User: The target is the Microcin J25-processing protein McjB C-terminal domain-containing protein from Gammaproteobacteria.

Target sequence: MLKEYVHRFRNALVKAAELESYRLYKLGRWNELNSFPFGSCDIASNFLAMYLKEKAIESKIIWCGNELEQYSSVKSHVWLEVDDKFIDITISQFPEYDNHRIHISKKNSPTMLMEIYKHCKELGHHNYQEREIQLNSASKSG

Starting minibinder: SDDNYDVRDGADNSHLPEKERRLLPFDPNDPIDREALKKVYDHMIAESKKTDAELRELIAKTGSEKYKRQLAQVRANRKAVEEEKEALFG

Computed backbone of the complex, before any changes:
């Protein structure tokens, strides 16, 4: 079920990102979809986390500020953790994964995400955060 | 070997089970795909409203003409998404 939900949501997200009329300014989070998957990891991961939660699947939103030299194209990146897996639907923004639309790996599998994750956790909160799903402004005003 | 699930654009995805290969394209007639798209638009609109409120506070504090121009763009972009959603889903 997890794989199907990720497929369905990514297809919908890509379809929505094809809206042409929104490319004038980088502003607001949905404007981050203008060059999907580039610059889209935060909004895509948040939206996917919301979708999975509606399907009764809890996730953690992982942010890393990368300092590993072998992955120097990755400055910061956001993806999801569900149980023992990493899920990334914007990984194709990086040269090593340029045609990979969906990536799901176990957290301890020897992948780029695992290496960045472990290194950033070791470095501490300036390089690693677990984030909450962002809510609309009306919810936050309470 | 089975640690990675990897779906590739423009590549041979024959390593995927057939049921997963059938999920590669968006289907505008599939109710599940349509529900997912409606949710994406709802989330885009909600984030735009959040950005709208934040810009209004920044304008009140600073009077910045740059933030005023950004607010106008945010509102134009949100209206376009609302119109697309209405066109597709009523």
């Amino acid at each position: 079920m997890l794989k199907e939900y990720v497929h369905r949501f990514r297809n919908a997200l890509v379809k929505a990102a094809e809206l042409e009329s929104y490319r004038l300014y980088k502003l607001g989070r949905w404007n981050e979809l203008n060059s999907f998957p580039f610059g889209s990891c935060d909004i895509a991961s948040n939206f996917l986390a919301m979708y999975l939660k509606e399907k009764a699947i809890e996730s953690k939103i992982i942010w890393c500020g990368n300092e590993l030299e072998q992955y120097s194209s990755v400055k910061s990146h956001v993806w999801l953790e569900v149980d023992d897996k990493f899920i990334d639907i914007t990984i194709s923004q990086f040269p090593e994964y340029d045609n990979h639309r969906i990536h799901i790996s176990k957290k301890n599998s020897p992948t780029m995400l695992m290496e960045i994750y472990k290194h950033c956790k070791e470095l501490g909160h300036h390089n690693y955060q677990e984030r909450e799903i962002q809510l609309n402004s009306a919810s936050k005003s309470g | 070997s089975d640690d990675n699930y990897d779906v590739r654009d423009g590549a041979d995805n024959s390593h995927l089970p057939e049921k997963e290969r059938r999920l590669l394209p968006f289907d505008p007639n599939d109710p599940i795909d349509r529900e997912a798209l409606k949710k994406v638009y709802d989330h885009m609109i909600a984030e735009s409203k959040k950005t709208d409120a934040e810009l209004r506070e920044l304008i009140a504090k600073t009077g910045s003409e740059k933030y005023k121009r950004q607010l106008a763009q945010v509102r134009a972009n949100r209206k376009a998404v609302e119109e697309e959603k209405e066109a597709l889903f009523g």

Model: None of these binders has been made or assayed, so every structure and outcome here is a prediction.

User: What does L23->S + L37->Y do to the starting binder?

Model: The modelled interaction gets weaker. Binder L23, in the first helix, rests against target E4 and H7 and makes a backbone hydrogen bond to N11, whereas serine holds no steady contact. Binder Y37 keeps leucine's contacts with target A12, K15 and A16. Losing L23 looks the likelier cause, though neither swap is isolated.

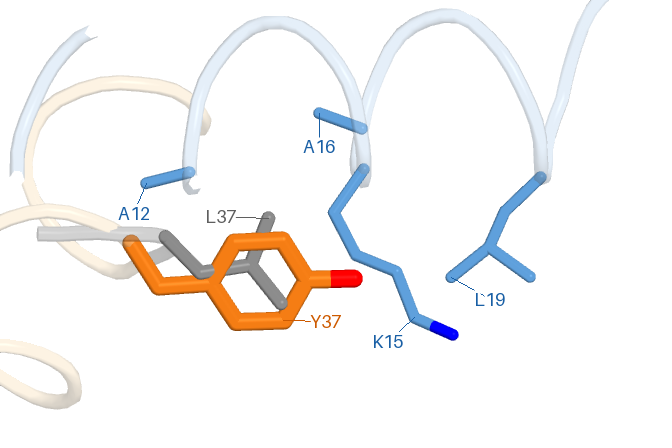
L37->Y beside target A12, K15, A16 and L19, with the old side chain gray, the new one orange and target residues blue. Dashes in these pictures mark polar contacts in a single prediction; some don't hold up in repeat predictions, and the text doesn't count them.

User: What about R8->Q + D33->I?

Model: This design has a much weaker modelled interaction than the start. Binder Q8 stays against target N99 and H100, adding a hydrogen bond to H100. In the binder's second helix, I33 touches target R8 and A12 but cannot make aspartate's salt bridge to that arginine, which may be the costly loss.

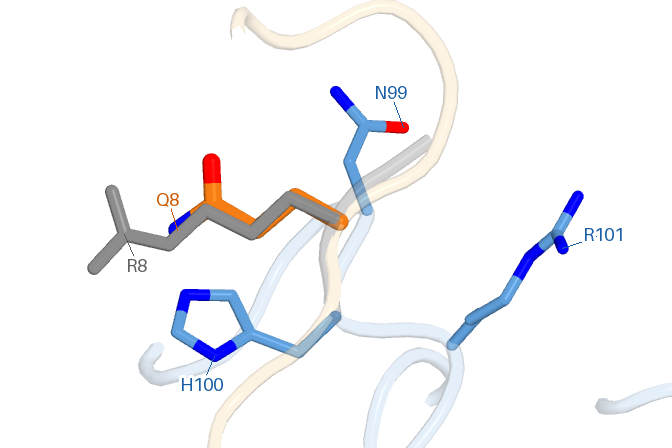
Binder R8->Q with target N99, H100 and R101.

User: And D6->M + A80->R?

Model: The modelled interaction is about unchanged, so the start remains the current lead. On the binder's strand, M6 trades a hydrogen bond to target H100 for broader packing across Y97, H100 and H103. In the third helix, R80 loses alanine's contact with target Y22. The effects may be small or may cancel.

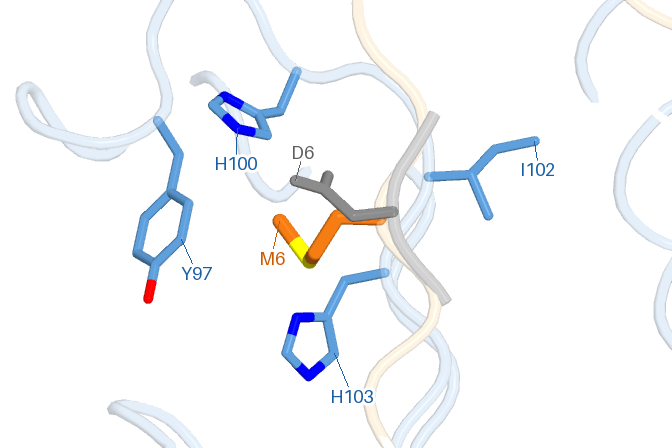
D6->M among target Y97, H100, I102 and H103.

User: How does V7->I + D33->N fare?

Model: It makes the modelled interaction much weaker. Binder I7 keeps the strand's backbone hydrogen bonds to target R101 and I102 but stops packing against I102. Binder N33 hydrogen bonds to target R8 in place of the salt bridge. Asparagine resembles aspartate in shape, so the missing charge may matter, though I7 could contribute.

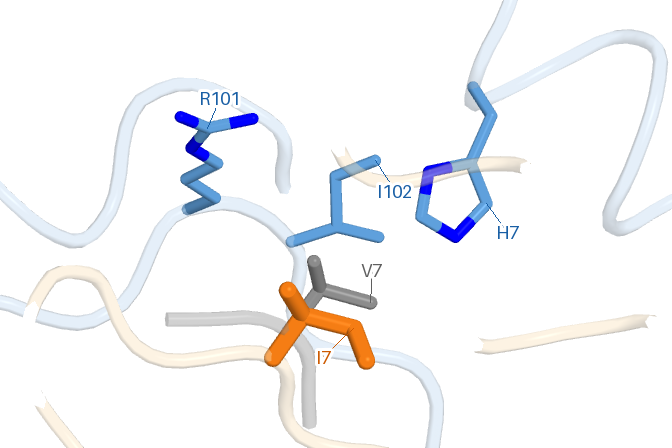
V7->I next to target H7, R101 and I102.

User: What happens with I32->K?

Model: The modelled interaction gets stronger, and this design becomes the current lead. Binder I32, early in the second helix, only leans on target R8. Lysine preserves that contact and adds a salt bridge to target E4, which apparently outweighs placing a positive charge near the arginine.

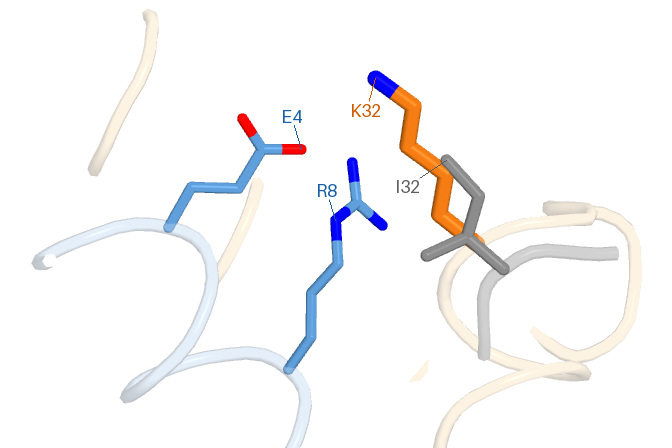
I32->K with target E4 and R8.

User: What if V7->T + A80->E is added?

Model: Against the new lead, the modelled interaction is weaker. Binder T7 still hydrogen bonds to the target backbone but gives up valine's packing against H7 and R101. Binder E80 only grazes target S21 and L24, where alanine has no steady contact. Threonine is about valine's size, so its polarity may be the problem.

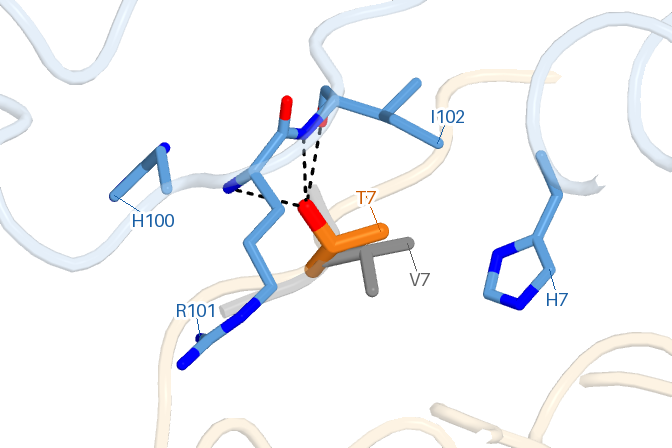
V7->T beside target H7, H100, R101 and I102.

User: And V7->T + Q70->E?

Model: This also weakens the modelled interaction. Binder T7 retains only a backbone hydrogen bond with target R101, and binder L23 loses its hold on target E4, R8 and N11. In the third helix, E70 meets target L27 more fully than glutamine does. Both weakened designs share T7, making it the stronger suspect.

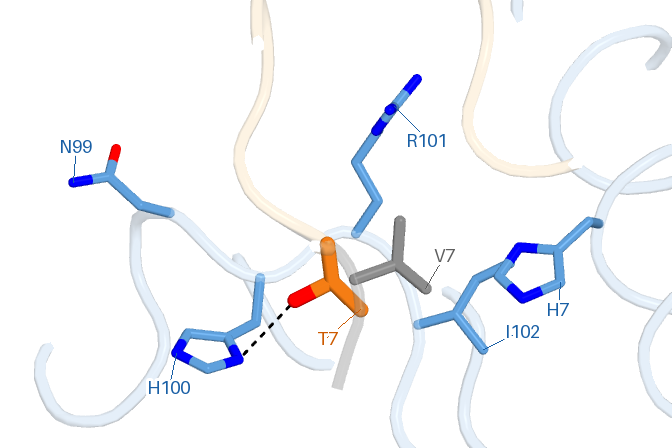
V7->T with target H7 and N99 through I102.

User: What does L23->Q do alone?

Model: The modelled interaction weakens. Leucine spans target E4, H7 and R8, with a backbone hydrogen bond to N11, while glutamine keeps only H7. Together with the serine design, this suggests that the target helix suits a sizeable nonpolar side chain here.

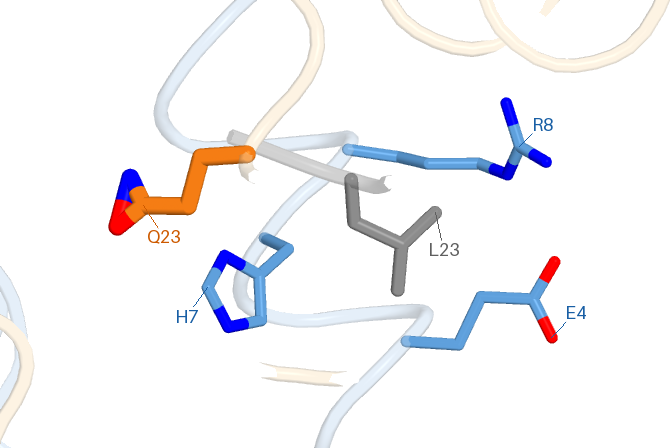
L23->Q against target E4, H7 and R8.

User: How about A36->Y + M44->L?

Model: A much weaker modelled interaction results. In the second helix, Y36 adds target Y5 and F9 to alanine's contacts with R8 and Y51, while position 44 shifts from target F47 to W30. Binder E35 loses its salt bridge to target K55. The bulky ring may displace the helix, but either swap could be responsible.

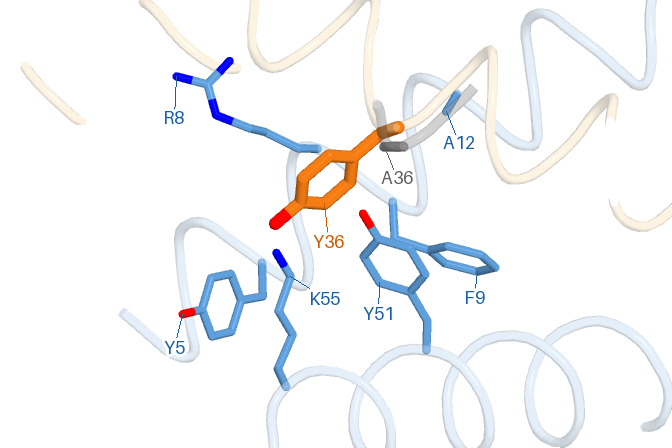
A36->Y among target Y5, R8, F9, A12, Y51 and K55.

User: What comes of E47->N + E84->R?

Model: The pair strengthens the modelled interaction and joins K32 in the current lead. Binder E84 merely touches target L19, whereas arginine hydrogen bonds to that residue's backbone and forms a salt bridge with target E20, despite target R23 nearby. Binder Y41 also gains a hydrogen bond to that glutamate. Binder N47 sheds E47's packing and moves its hydrogen bond from the backbone of target N136 to that of L135. The new charge pair is a plausible cause, but the swaps are not separated.

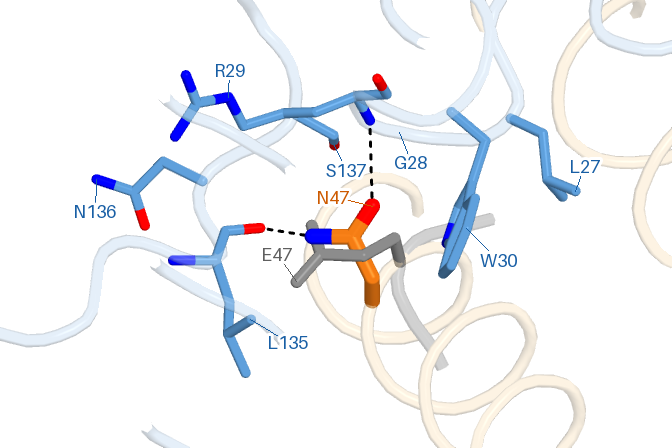
E47->N near target L27 through W30 and L135 through S137.

User: What about V7->K?

Model: The modelled interaction gets weaker. Lysine keeps just a backbone hydrogen bond to target R101, losing valine's packing and its pairing with target I102. Binder Y5 also loses contacts with target K3 and H7. A long, charged side chain seems to unsettle the strand.

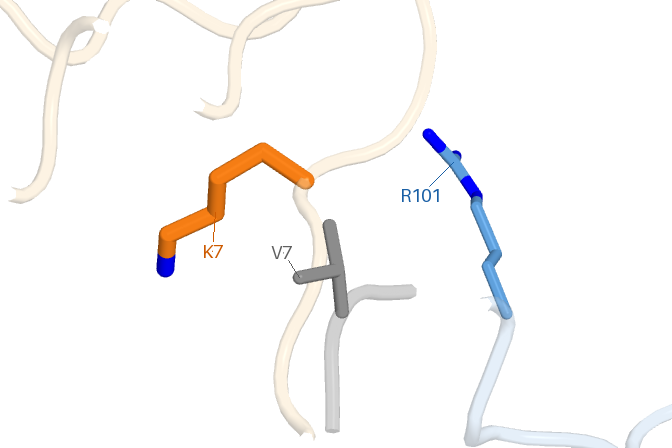
V7->K near target R101, with the old binder laid onto the new pose.

User: And T51->W?

Model: The modelled interaction stays about level, and the swap is not kept. Binder T51, in the second helix, touches target S137, and tryptophan also reaches L27 and G28. The contacts do not explain why that brings no gain.

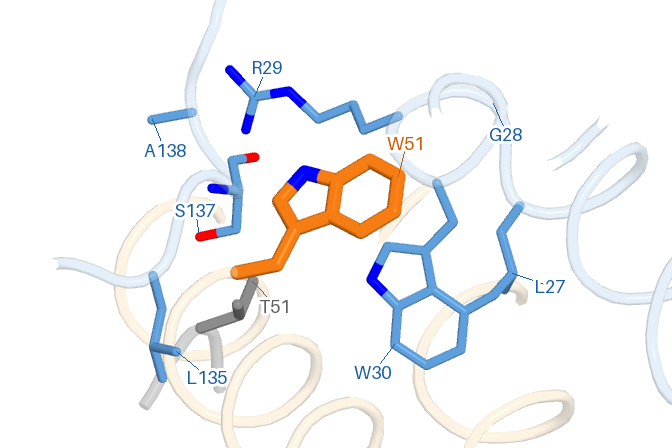
T51->W with target L27 through W30, L135, S137 and A138.

User: How does D33->H + L58->V do?

Model: The modelled interaction is much weaker, and the binder cannot be placed reliably, so its new contacts are unknown. In the current lead, D33 pairs with target R8, while binder L58 has no steady contact. That points tentatively to the loss of the aspartate.

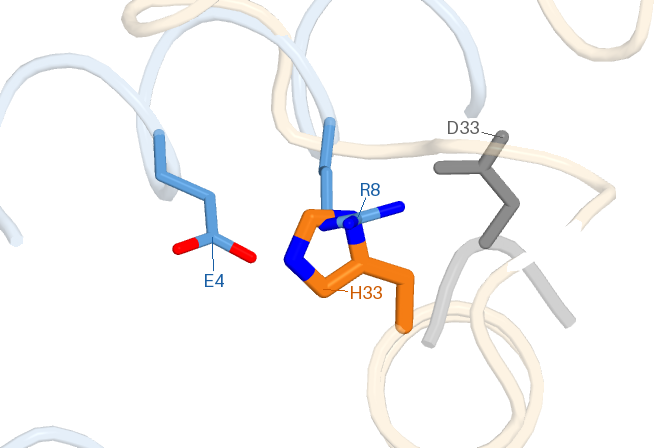
D33->H near target E4 and R8, with the variant laid onto the earlier design's pose.

User: What does K32->H + T51->N give?

Model: It gives a stronger modelled interaction, and both swaps enter the current lead alongside N47 and R84. Binder H32 still lies against target R8, dropping both the E4 salt bridge and the close pairing of positive charges. Binder N51 exchanges contact with target S137 for A138 and hydrogen bonds to the N136 backbone. Reduced repulsion, the new bond or both could help.

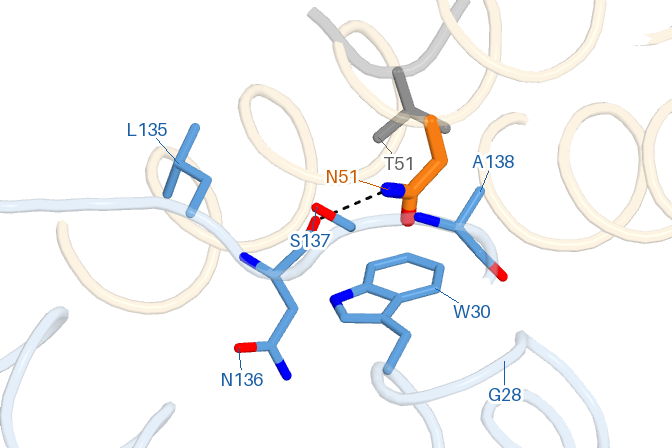
T51->N beside target G28, W30 and L135 through A138.

User: What about K39->I?

Model: That weakens the modelled interaction. Binder K39, in the second helix, lies along target Y51 and E54 and forms a salt bridge with the latter. Isoleucine retains only Y51, suggesting that lysine's reach and charged tip matter.

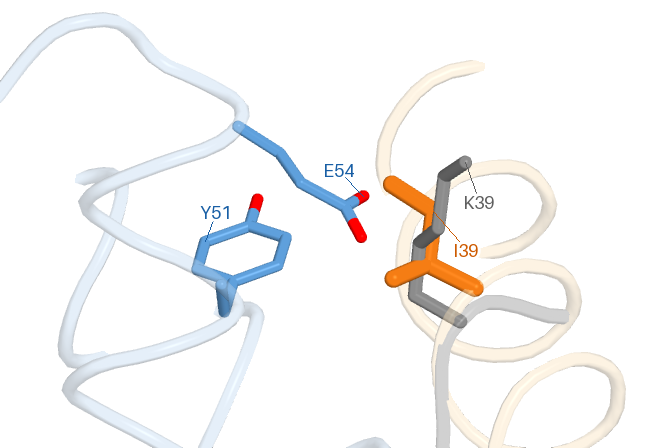
K39->I with target Y51 and E54.

User: And V40->L + L58->Y?

Model: The modelled interaction comes out weaker. Binder V40 nestles among target F9, A12, L13 and A16, while leucine reaches F47 but leaves both alanines. Binder position 58 only skims the target's tail with either residue. The hydrophobic patch probably fits the smaller valine better, though that swap is not isolated.

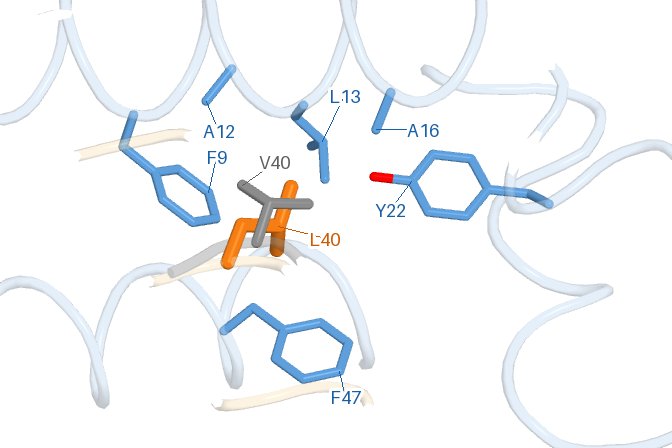
V40->L among target F9, A12, L13, A16, Y22 and F47.

User: What happens with V7->D + H32->E?

Model: The modelled interaction gets weaker. Both new residues keep their predecessors' contacts and add salt bridges, D7 to target R101 and E32 to target R8. However, E32 sits near the like-charged target E4, and binder D3, L23 and L24 lose backbone hydrogen bonds to the target. Those costs may outweigh the new charge pairs.

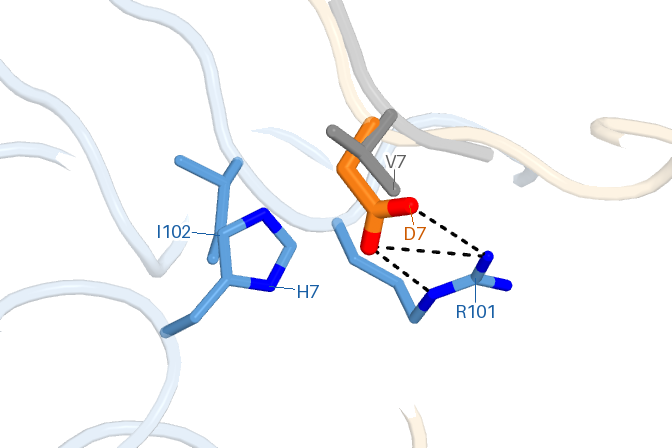
V7->D beside target H7, R101 and I102.

User: How about F26->V + D30->Q?

Model: The modelled interaction becomes much weaker. In the loop before the binder's second helix, F26 covers target N11, A12 and K15, and D30 forms a salt bridge with target R8. Neither replacement holds a steady contact, so the lost ring, the lost charge or both may be responsible.

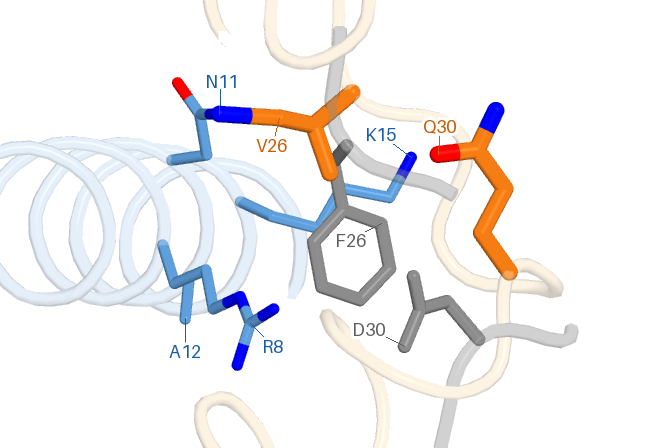
F26->V + D30->Q with target R8, N11, A12 and K15.

User: Which design is best overall?

Model: It is the one carrying I32->H + E47->N + T51->N + E84->R. Its modelled interaction is much stronger than the start's, and its interface is predicted with confidence.

Its sequence: SDDNYDVRDGADNSHLPEKERRLLPFDPNDPHDREALKKVYDHMIANSKKNDAELRELIAKTGSEKYKRQLAQVRANRKAVEERKEALFG

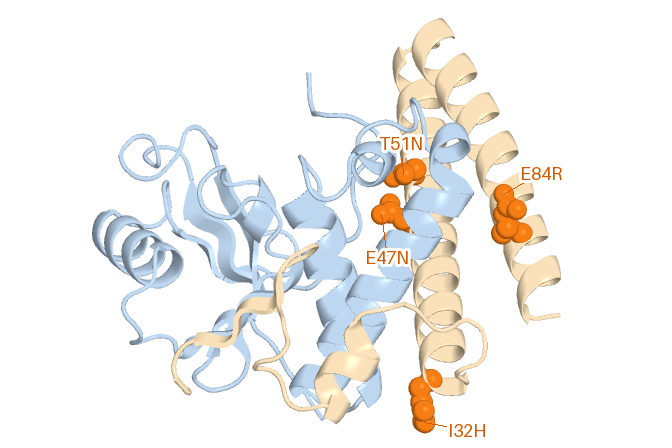
The whole final complex, with the target pale blue, the binder pale orange and side chains that differ from the start as orange spheres.

User: What does this target want from a binder?

Model: The predictions favor a binder strand paired with the target backbone around R101 to I104, with compact, nonpolar valine at binder position 7. Along the target helix from E4 to A16, they favor hydrophobic binder residues: leucine at 23, an aromatic ring at 26 and valine at 40.

Around that core, they favor matched charges, with binder D30 and D33 at target R8, binder K39 at target E54, and binder R84 at target E20. The best design also sets H32 against target R8 and uses N47 and N51 to hydrogen bond to the backbone of the target's tail. Only the preferences at binder 7, 23 and 39, and lysine over isoleucine at 32, are backed by single swaps; the rest are inferred from pairs.

The predictions argue against polar residues at binder 7 or 23, removing the charge at 30, 33 or 39, and probably extra bulk at 36 or 40. Every design that replaces D33 has a much weaker modelled interaction, making that aspartate a priority to keep.